The surface that this nanobody covered on its target, a DUF4430 domain-containing protein from Entelegynae, was built from strands and loops. The strands offered methionine, leucine and aromatic rings beside a lysine and a glutamine, while the loops were largely polar or charged.

Target sequence: MRVQYSLNIGDEKDIVHTIFLRVPGNITVFEVMQLAQDADAKYKFQGKKMREQLLIYDIAGITNDFEDGKFWLLYVGKDAESMRYTNESPDKIALQDGTHIVMWYKKAHI

Starting nanobody: QVKLEESGGGLVQAGRSLRLSCAASEHLNKRFFLGWFRQAPGKERESVAVIIVVGGSTSYADSVKGRFTISRDNAKKTLYLQMNSLKPEDTAVYYCAAIRLPDDYWDSWGQGTQVTVSS

Predicted structure:
Amino acid sequence: MRVQYSLNIGDEKDIVHTIFLRVPGNITVFEVMQLAQDADAKYKFQGKKMREQLLIYDIAGITNDFEDGKFWLLYVGKDAESMRYTNESPDKIALQDGTHIVMWYKKAHI
Amino acid sequence: QVKLEESGGGLVQAGRSLRLSCAASEHLNKRFFLGWFRQAPGKERESVAVIIVVGGSTSYADSVKGRFTISRDNAKKTLYLQMNSLKPEDTAVYYCAAIRLPDDYWDSWGQGTQVTVSS
Repeated sequence: MRVQYSLNIGDEKDIVHTIFLRVPGNITVFEVMQLAQDADAKYKFQGKKMREQLLIYDIAGITNDFEDGKFWLLYVGKDAESMRYTNESPDKIALQDGTHIVMWYKKAHI
Repeated sequence: QVKLEESGGGLVQAGRSLRLSCAASEHLNKRFFLGWFRQAPGKERESVAVIIVVGGSTSYADSVKGRFTISRDNAKKTLYLQMNSLKPEDTAVYYCAAIRLPDDYWDSWGQGTQVTVSS
């Protein structure tokens, strides 16, 4: 199964990093994130699980910032037109061949 | 530390509903996690419902799933617990809580409100 995982940093995508992975079937977004950080330290992340929900709050040393109102937000789709924000826990999101995963650090209303 | 105050508890017959409110001294969207806990006599305090503030996803204890709903109103600085189809085993003191930083400790707690469910 082929997946694409990108980090978008800034409201205008001021910095974009992309990694392409060939992964086993039946893995989750969270497992792809783990494989990415093992392959390239740029994708290192920190998360916290409360009950059964997982929050990713830091990637590449960039932490969710409540003062500036900037947060890591998860988007999943196959192309630009199908990309959708999801608040689903990353460890519960199953993938399809050709899925594009985006973690986007941007201003958000929460 | 945010100040939290629960209200809406009381005595209620089984099968009925209650809505708990938790008034906060500060905006709730400045916290990583918000939650409701309960403690029955002679039991350990247990989490009932948790909300991740970024994104708004929720999680529930199996014993309340489908019956209880956690929600928040940022403008009113209020966290809610809607409790439907109440059972005698839901009898407990209910607490709201918050986490300011992504550590393992709930660092802000209310004083609690008693919910008693009679059969």

All structures and binding outcomes here were predicted by computation, and none came from an assay. Residues were numbered sequentially along each chain, without an antibody scheme. Each variant carried replacements in the binder and was compared with the working design, the best so far, which was initially the starting nanobody.

Consider Val50Asp/Thr58Asn. Relative to the working design, predicted affinity was lowered. In CDR2, Val50 had rested against target Arg51, and the backbone of Thr58 had hydrogen-bonded to target Gln53. Aspartate might seem a natural partner for arginine, but no reliable pose emerged to support that pairing. Burying a carboxylate may have cost more than it returned.

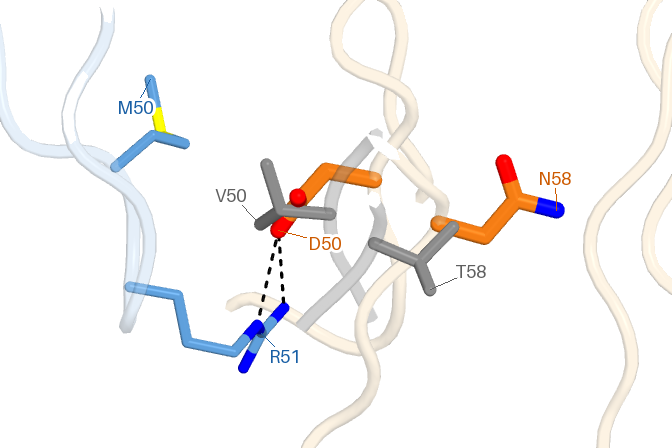
Val50Asp/Thr58Asn beside target Met50 and Arg51, with old side chains gray, new ones orange and target residues blue. Here and below, any dashes link polar atoms that lie close in one sampled model; the text goes by what most predictions agree on, which may be fewer bonds.

What Arg31Tyr/Ser57Thr did to predicted binding was weaken it greatly. Arg31 in CDR1 had only grazed target Phe66, while Ser57 in CDR2 had lain against target Asn87. The variant could not be placed with confidence, so crowding by threonine's extra methyl group was only one possible cause.

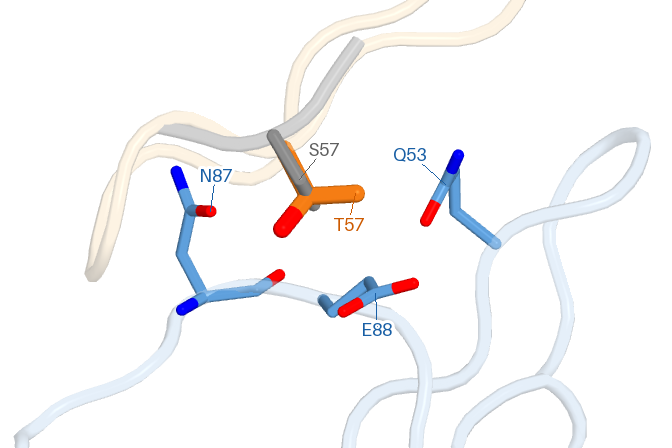
Ser57Thr, laid onto the earlier pose, near target Gln53, Asn87 and Glu88.

For Lys30Ser/Ile52Leu, the computed binding outlook was strongly negative. Lys30 had scarcely reached target Phe66, but Ile52 had nestled against target Gln53 and Leu55. Leucine is the same size and branches differently, so the uncertain pose that followed may have reflected a need for isoleucine's shape.

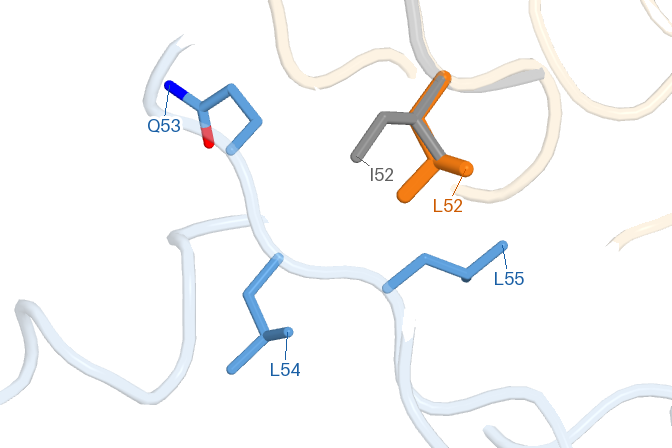
Ile52Leu, laid onto the earlier pose, near target Gln53, Leu54 and Leu55.

Consider Phe32Leu/Ser59Ala, which sharply lowered predicted affinity. The Phe32 ring had met target Leu55, Tyr57 and Phe66, and Ser59 had touched target Arg51 and Gln53. No dependable pose remained. Giving up a ring among aromatic neighbours was a plausible cost, though the lost hydroxyl could also have mattered.

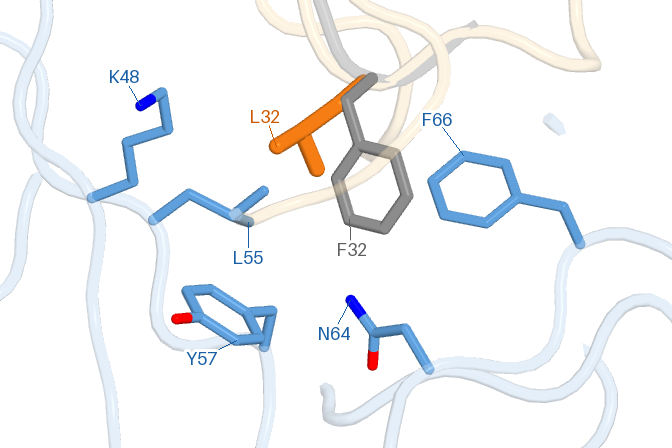
Phe32Leu among target Leu55, Tyr57, Asn64 and Phe66.

What Ile52Phe/Gly55Ser did to modelled binding was weaken it severely. A bulky ring replaced the isoleucine beside target Gln53 and Leu55, and a side chain appeared at Gly55, whose backbone had bonded to target Asn87. The binder's placement became doubtful. Glycine allows backbone angles that other residues resist, so either replacement could have distorted CDR2.

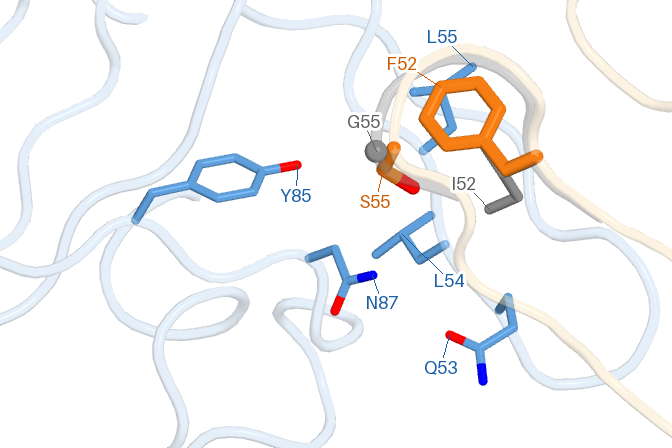
Ile52Phe/Gly55Ser, laid onto the earlier pose, near target Gln53, Leu55 and Asn87.

The predicted outlook for Lys30Ile/Phe33Lys was strongly negative. Lys30 had been peripheral, whereas Phe33 had pressed against target Lys48, Met50 and Leu55. No trustworthy complex resulted, perhaps because a positive charge suited neither that greasy patch nor the target's nearby lysine.

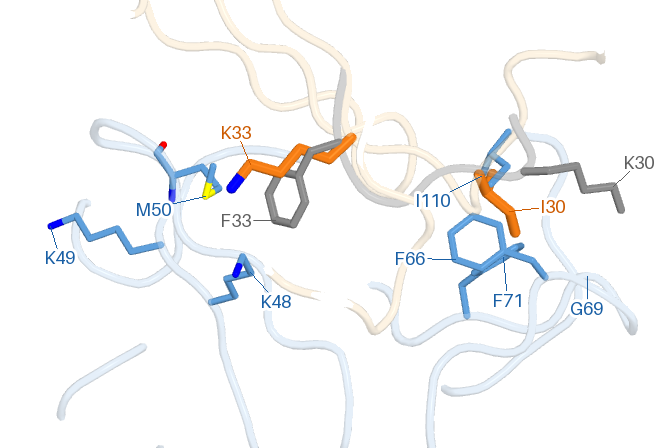
Lys30Ile/Phe33Lys, laid onto the earlier pose, near target Lys48, Met50 and Phe66.

Consider Ile52Leu/Asp103Trp. Expected affinity fell far below that of the working design. Leucine again altered the side chain facing target Gln53 and Leu55, while a large ring displaced CDR3's Asp103, whose backbone had bonded to target Lys48. Without a credible pose, the altered shape and lost charge could not be weighed separately.

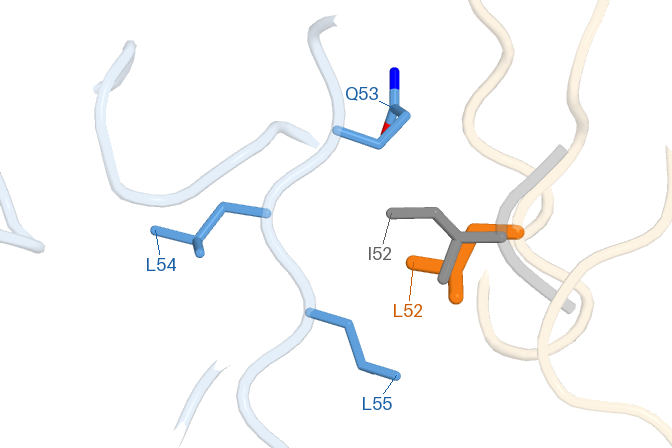
Ile52Leu beside target Gln53, Leu54 and Leu55.

The effect of Lys30Tyr/Val54Ile on predicted binding was to weaken it greatly. Val54 had sat against target Phe66 and Phe71, and Lys30 had brushed the first of those rings. Both replacements added nonpolar surface, yet the pose became unreliable. Space near the rings may have been tight, although the contacts did not establish this.

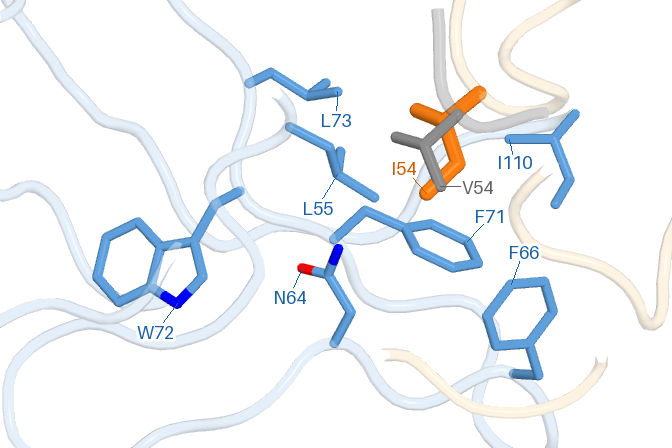
Val54Ile near target Leu55, Phe66, Phe71 and Ile110.

For Arg31Asn/Ser59Arg, the modelled outlook was strongly negative. Arg31 had made little contact, but Ser59 had lain beside target Arg51 and Gln53. A long cation there could have crowded or repelled the target's arginine, though no firm pose was available to check.

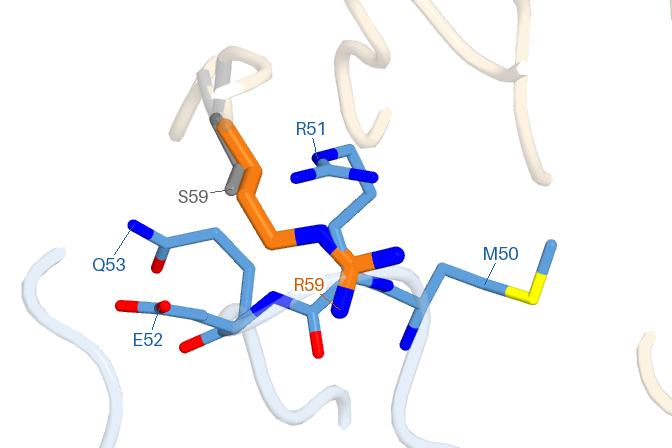
Ser59Arg, laid onto the earlier pose, near target Arg51, Glu52 and Gln53.

Consider Phe32Tyr/Ser57Asn. Predicted affinity was raised, and this variant became the working design. Tyr32 kept the ring's contacts with target Leu55, Tyr57 and Phe66 and also reached Asn64. Where serine had simply touched target Asn87, Asn57 added hydrogen bonds to that residue's backbone and to target Gln53.

An amide can both donate and accept hydrogen bonds, which probably suited this polar edge, although neither replacement was tested alone. Nearby, binder Ser59 gained a bond to the backbone of target Arg51, while binder Thr58 lost its backbone bond to Gln53.

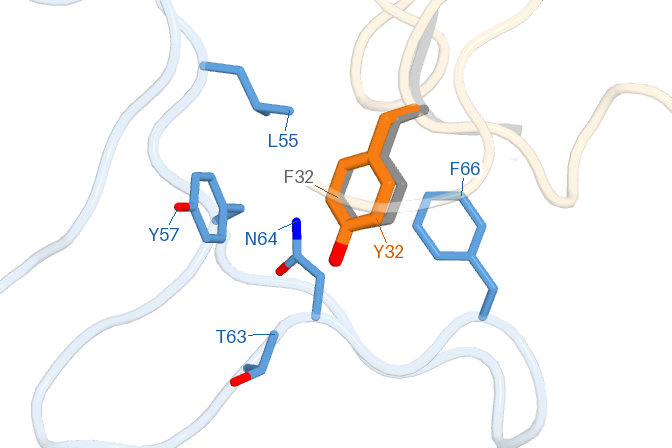
Phe32Tyr among target Leu55, Tyr57, Asn64 and Phe66.

What Lys30Arg/Tyr32Phe did to computed binding was weaken it. In the new working design, Lys30 had formed a salt bridge with target Glu67, but arginine only skimmed Glu67 and Phe66. Phe32 retained all of tyrosine's partners, and binder Val54 gained contact with target Ile110. The broken salt bridge was the more visible explanation, though tyrosine's hydroxyl might also have counted.

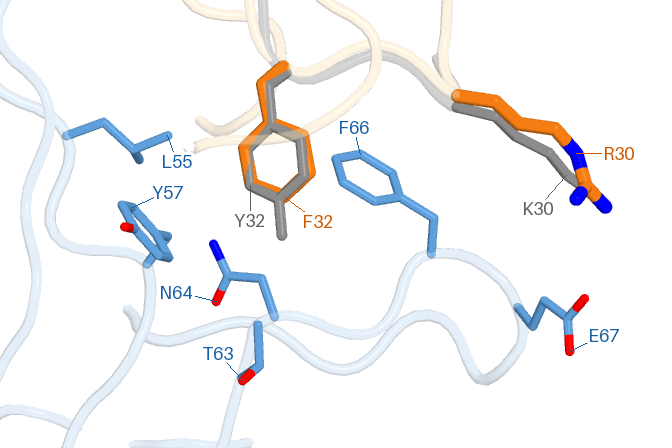
Lys30Arg/Tyr32Phe near target Tyr57, Asn64, Phe66 and Glu67.

The predicted outlook for Gly55Phe/Asp103Trp was strongly negative. Gly55 had held target Asn87 through its backbone, while Asp103 by now had hardly met target Lys48. With large rings at both positions, the model found no convincing arrangement, possibly because the loops could not accommodate them.

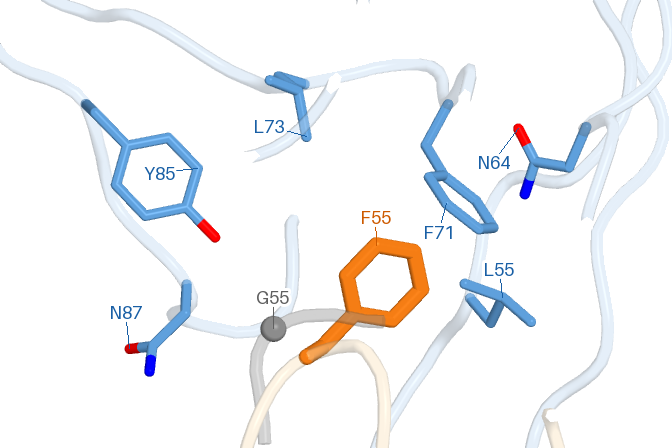
Gly55Phe near target Leu73, Tyr85 and Asn87.

Consider Asn57Gln/Ile99Asn. Predicted affinity rose greatly, and both replacements entered the working design. Gln57 kept the bonds to target Gln53 and the Asn87 backbone, added a hydrogen bond to the Asn87 side chain, and lay against both residues. Its extra methylene plausibly gave the amide a better reach.

In CDR3, Ile99 had touched target Met50, whereas Asn99 had no lasting target contact. Binder Val50 shifted from target Arg51 to Met50, and framework Ser47 gained hydrogen bonds to Arg51 as binder Ser59 lost its own. Some of the benefit may therefore have come from rearrangement, so glutamine could not take sole credit.

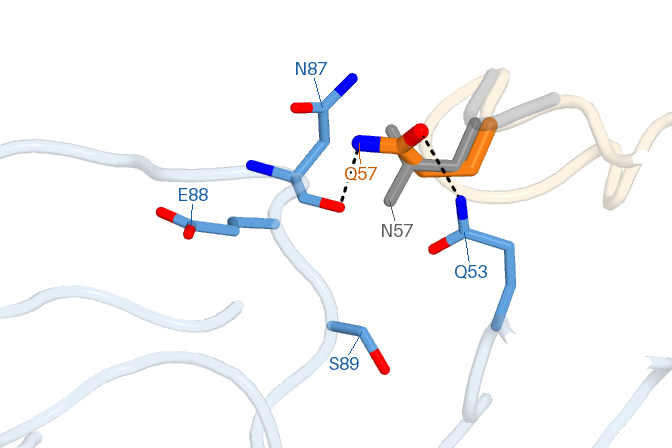
Asn57Gln beside target Gln53, Asn87, Glu88 and Ser89.

What Arg31Asn/Gln57Ser did to predicted binding was weaken it sharply. Asn31 grazed target Phe66 just as arginine had. Ser57 still bonded to target Gln53 and touched Asn87, but the hydrogen bonds to Asn87 disappeared, suggesting that serine was too short. Despite some gains elsewhere, binder Lys30 also lost a bond to the backbone of target Phe66, Tyr32 left target Asn64, and the Ser47 backbone released target Arg51.

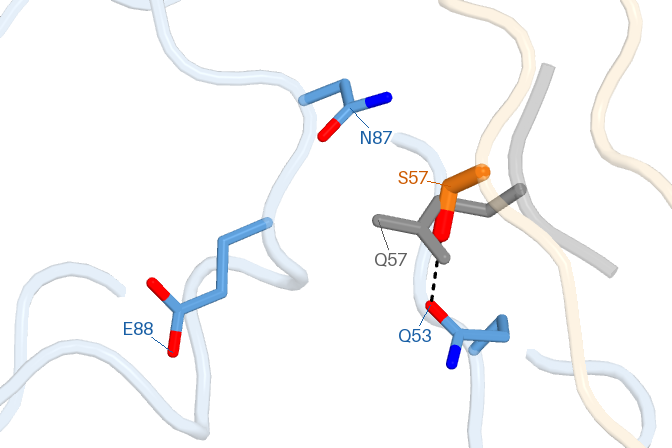
Gln57Ser beside target Gln53, Asn87 and Glu88.

For Ile52Met/Val54Glu, the computed outlook was strongly negative. Ile52 had fitted against target Met50, Gln53 and Leu55, and Val54 against target Phe66 and Phe71. No reliable pose survived. A carboxylate beside those rings was probably costly, and flexible methionine may have been a poor substitute for branched isoleucine.

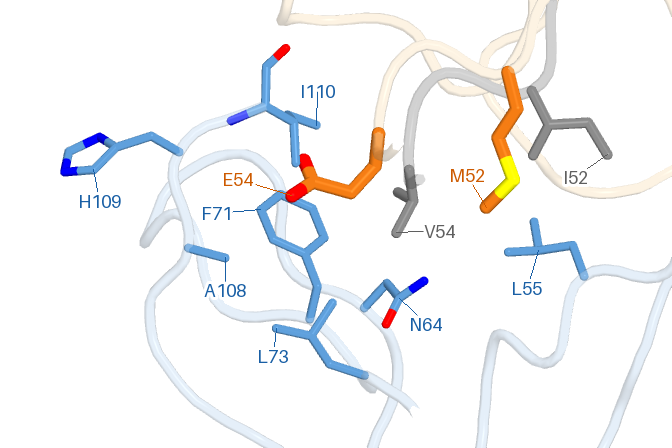
Ile52Met/Val54Glu, laid onto the earlier pose, near target Leu55, Phe71 and Ile110.

Consider Val53Ser/Gln57Ile, for which predicted affinity dropped steeply. Val53 had made a hydrophobic contact with target Ile110, and Gln57 had bonded to target Gln53 and Asn87. The variant offered a hydroxyl to the nonpolar partner and a hydrocarbon to the polar ones, which could explain its uncertain placement.

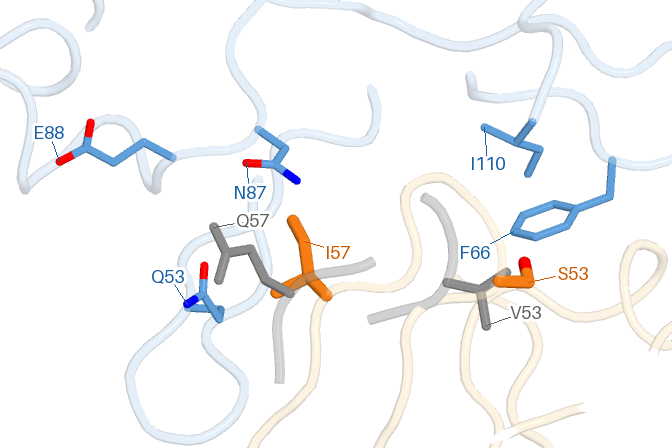
Val53Ser/Gln57Ile near target Gln53, Asn87 and Ile110.

The effect of Val53Ser/Asp104Glu on modelled binding was to weaken it greatly. Serine again replaced the valine beside target Ile110, and glutamate lengthened Asp104, which had formed a salt bridge with target Lys48. The pose was unresolved even with the charge preserved. Suspicion fell on the recurring Val53Ser, but it was never tried alone.

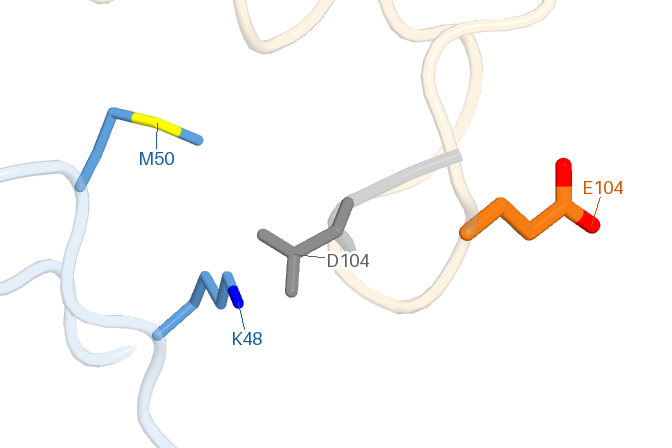
Asp104Glu, laid onto the earlier pose, near target Lys48 and Met50.

For Gly55Arg/Ser59Ala, the predicted outlook was strongly negative. In place of glycine's backbone bond, Arg55 bonded to target Gln53 and the backbones of Leu54 and Asn87, and it also touched Ser89. Ala59 still met target Arg51. However, binder Gln57 and Thr58 lost their bonds to Gln53, and binder Ser47 lost its backbone bond to Arg51. The new contacts may have come at the expense of better ones.

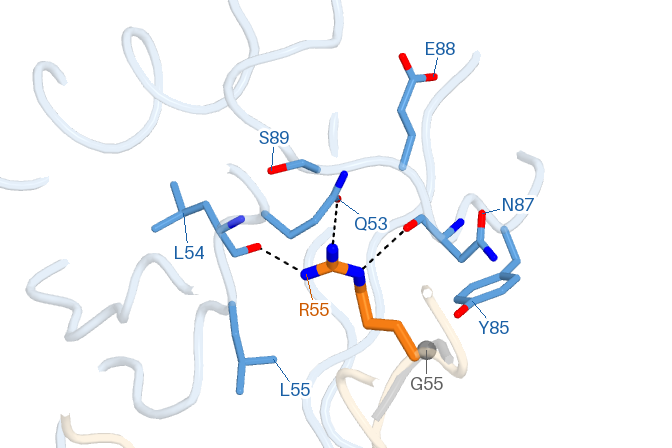
Gly55Arg near target Gln53, Leu54, Asn87 and Ser89.

The best design overall was thus Phe32Tyr/Ser57Gln/Ile99Asn, which had a confidently modelled interface and was predicted to bind far better than the starting nanobody.

Final sequence: QVKLEESGGGLVQAGRSLRLSCAASEHLNKRYFLGWFRQAPGKERESVAVIIVVGGQTSYADSVKGRFTISRDNAKKTLYLQMNSLKPEDTAVYYCAANRLPDDYWDSWGQGTQVTVSS

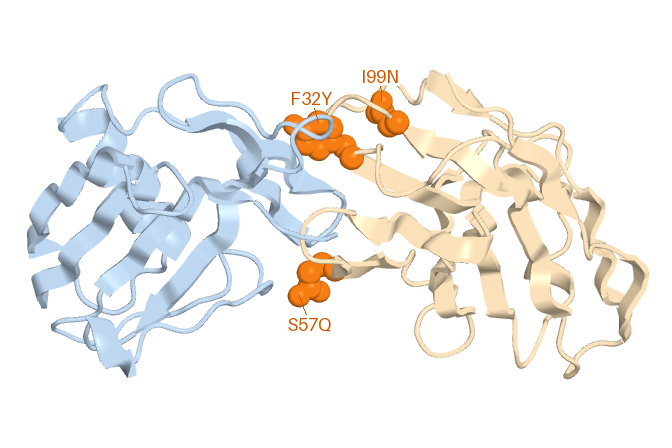
The whole final complex, with the target pale blue, the binder pale orange and the side chains that differ from the start as orange spheres.

The predictions favored a closely fitted hydrophobic centre. In CDR1, this meant aromatic rings at position 32, against target Leu55, Tyr57 and Phe66, and at position 33, against target Lys48, Met50 and Leu55. In CDR2, it meant branched Ile52, Val53 and Val54, facing target Leu55, Ile110 and the Phe66 and Phe71 rings respectively. Binder Val50 and Trp106 covered target Met50.

Around that centre, they favored an amide at binder position 57, with glutamine bridging target Gln53 and Asn87 in the best design. Glycine at 55, serine at 59, Lys30, Asp104 opposite target Lys48, and the bonds from framework Ser47 and Tyr60 to target Arg51 all appeared worth keeping. Because replacements came in pairs, these preferences remained inferences, but the predictions argued against putting charge in the hydrophobic centre, reshaping its branched residues, or adding a side chain at position 55.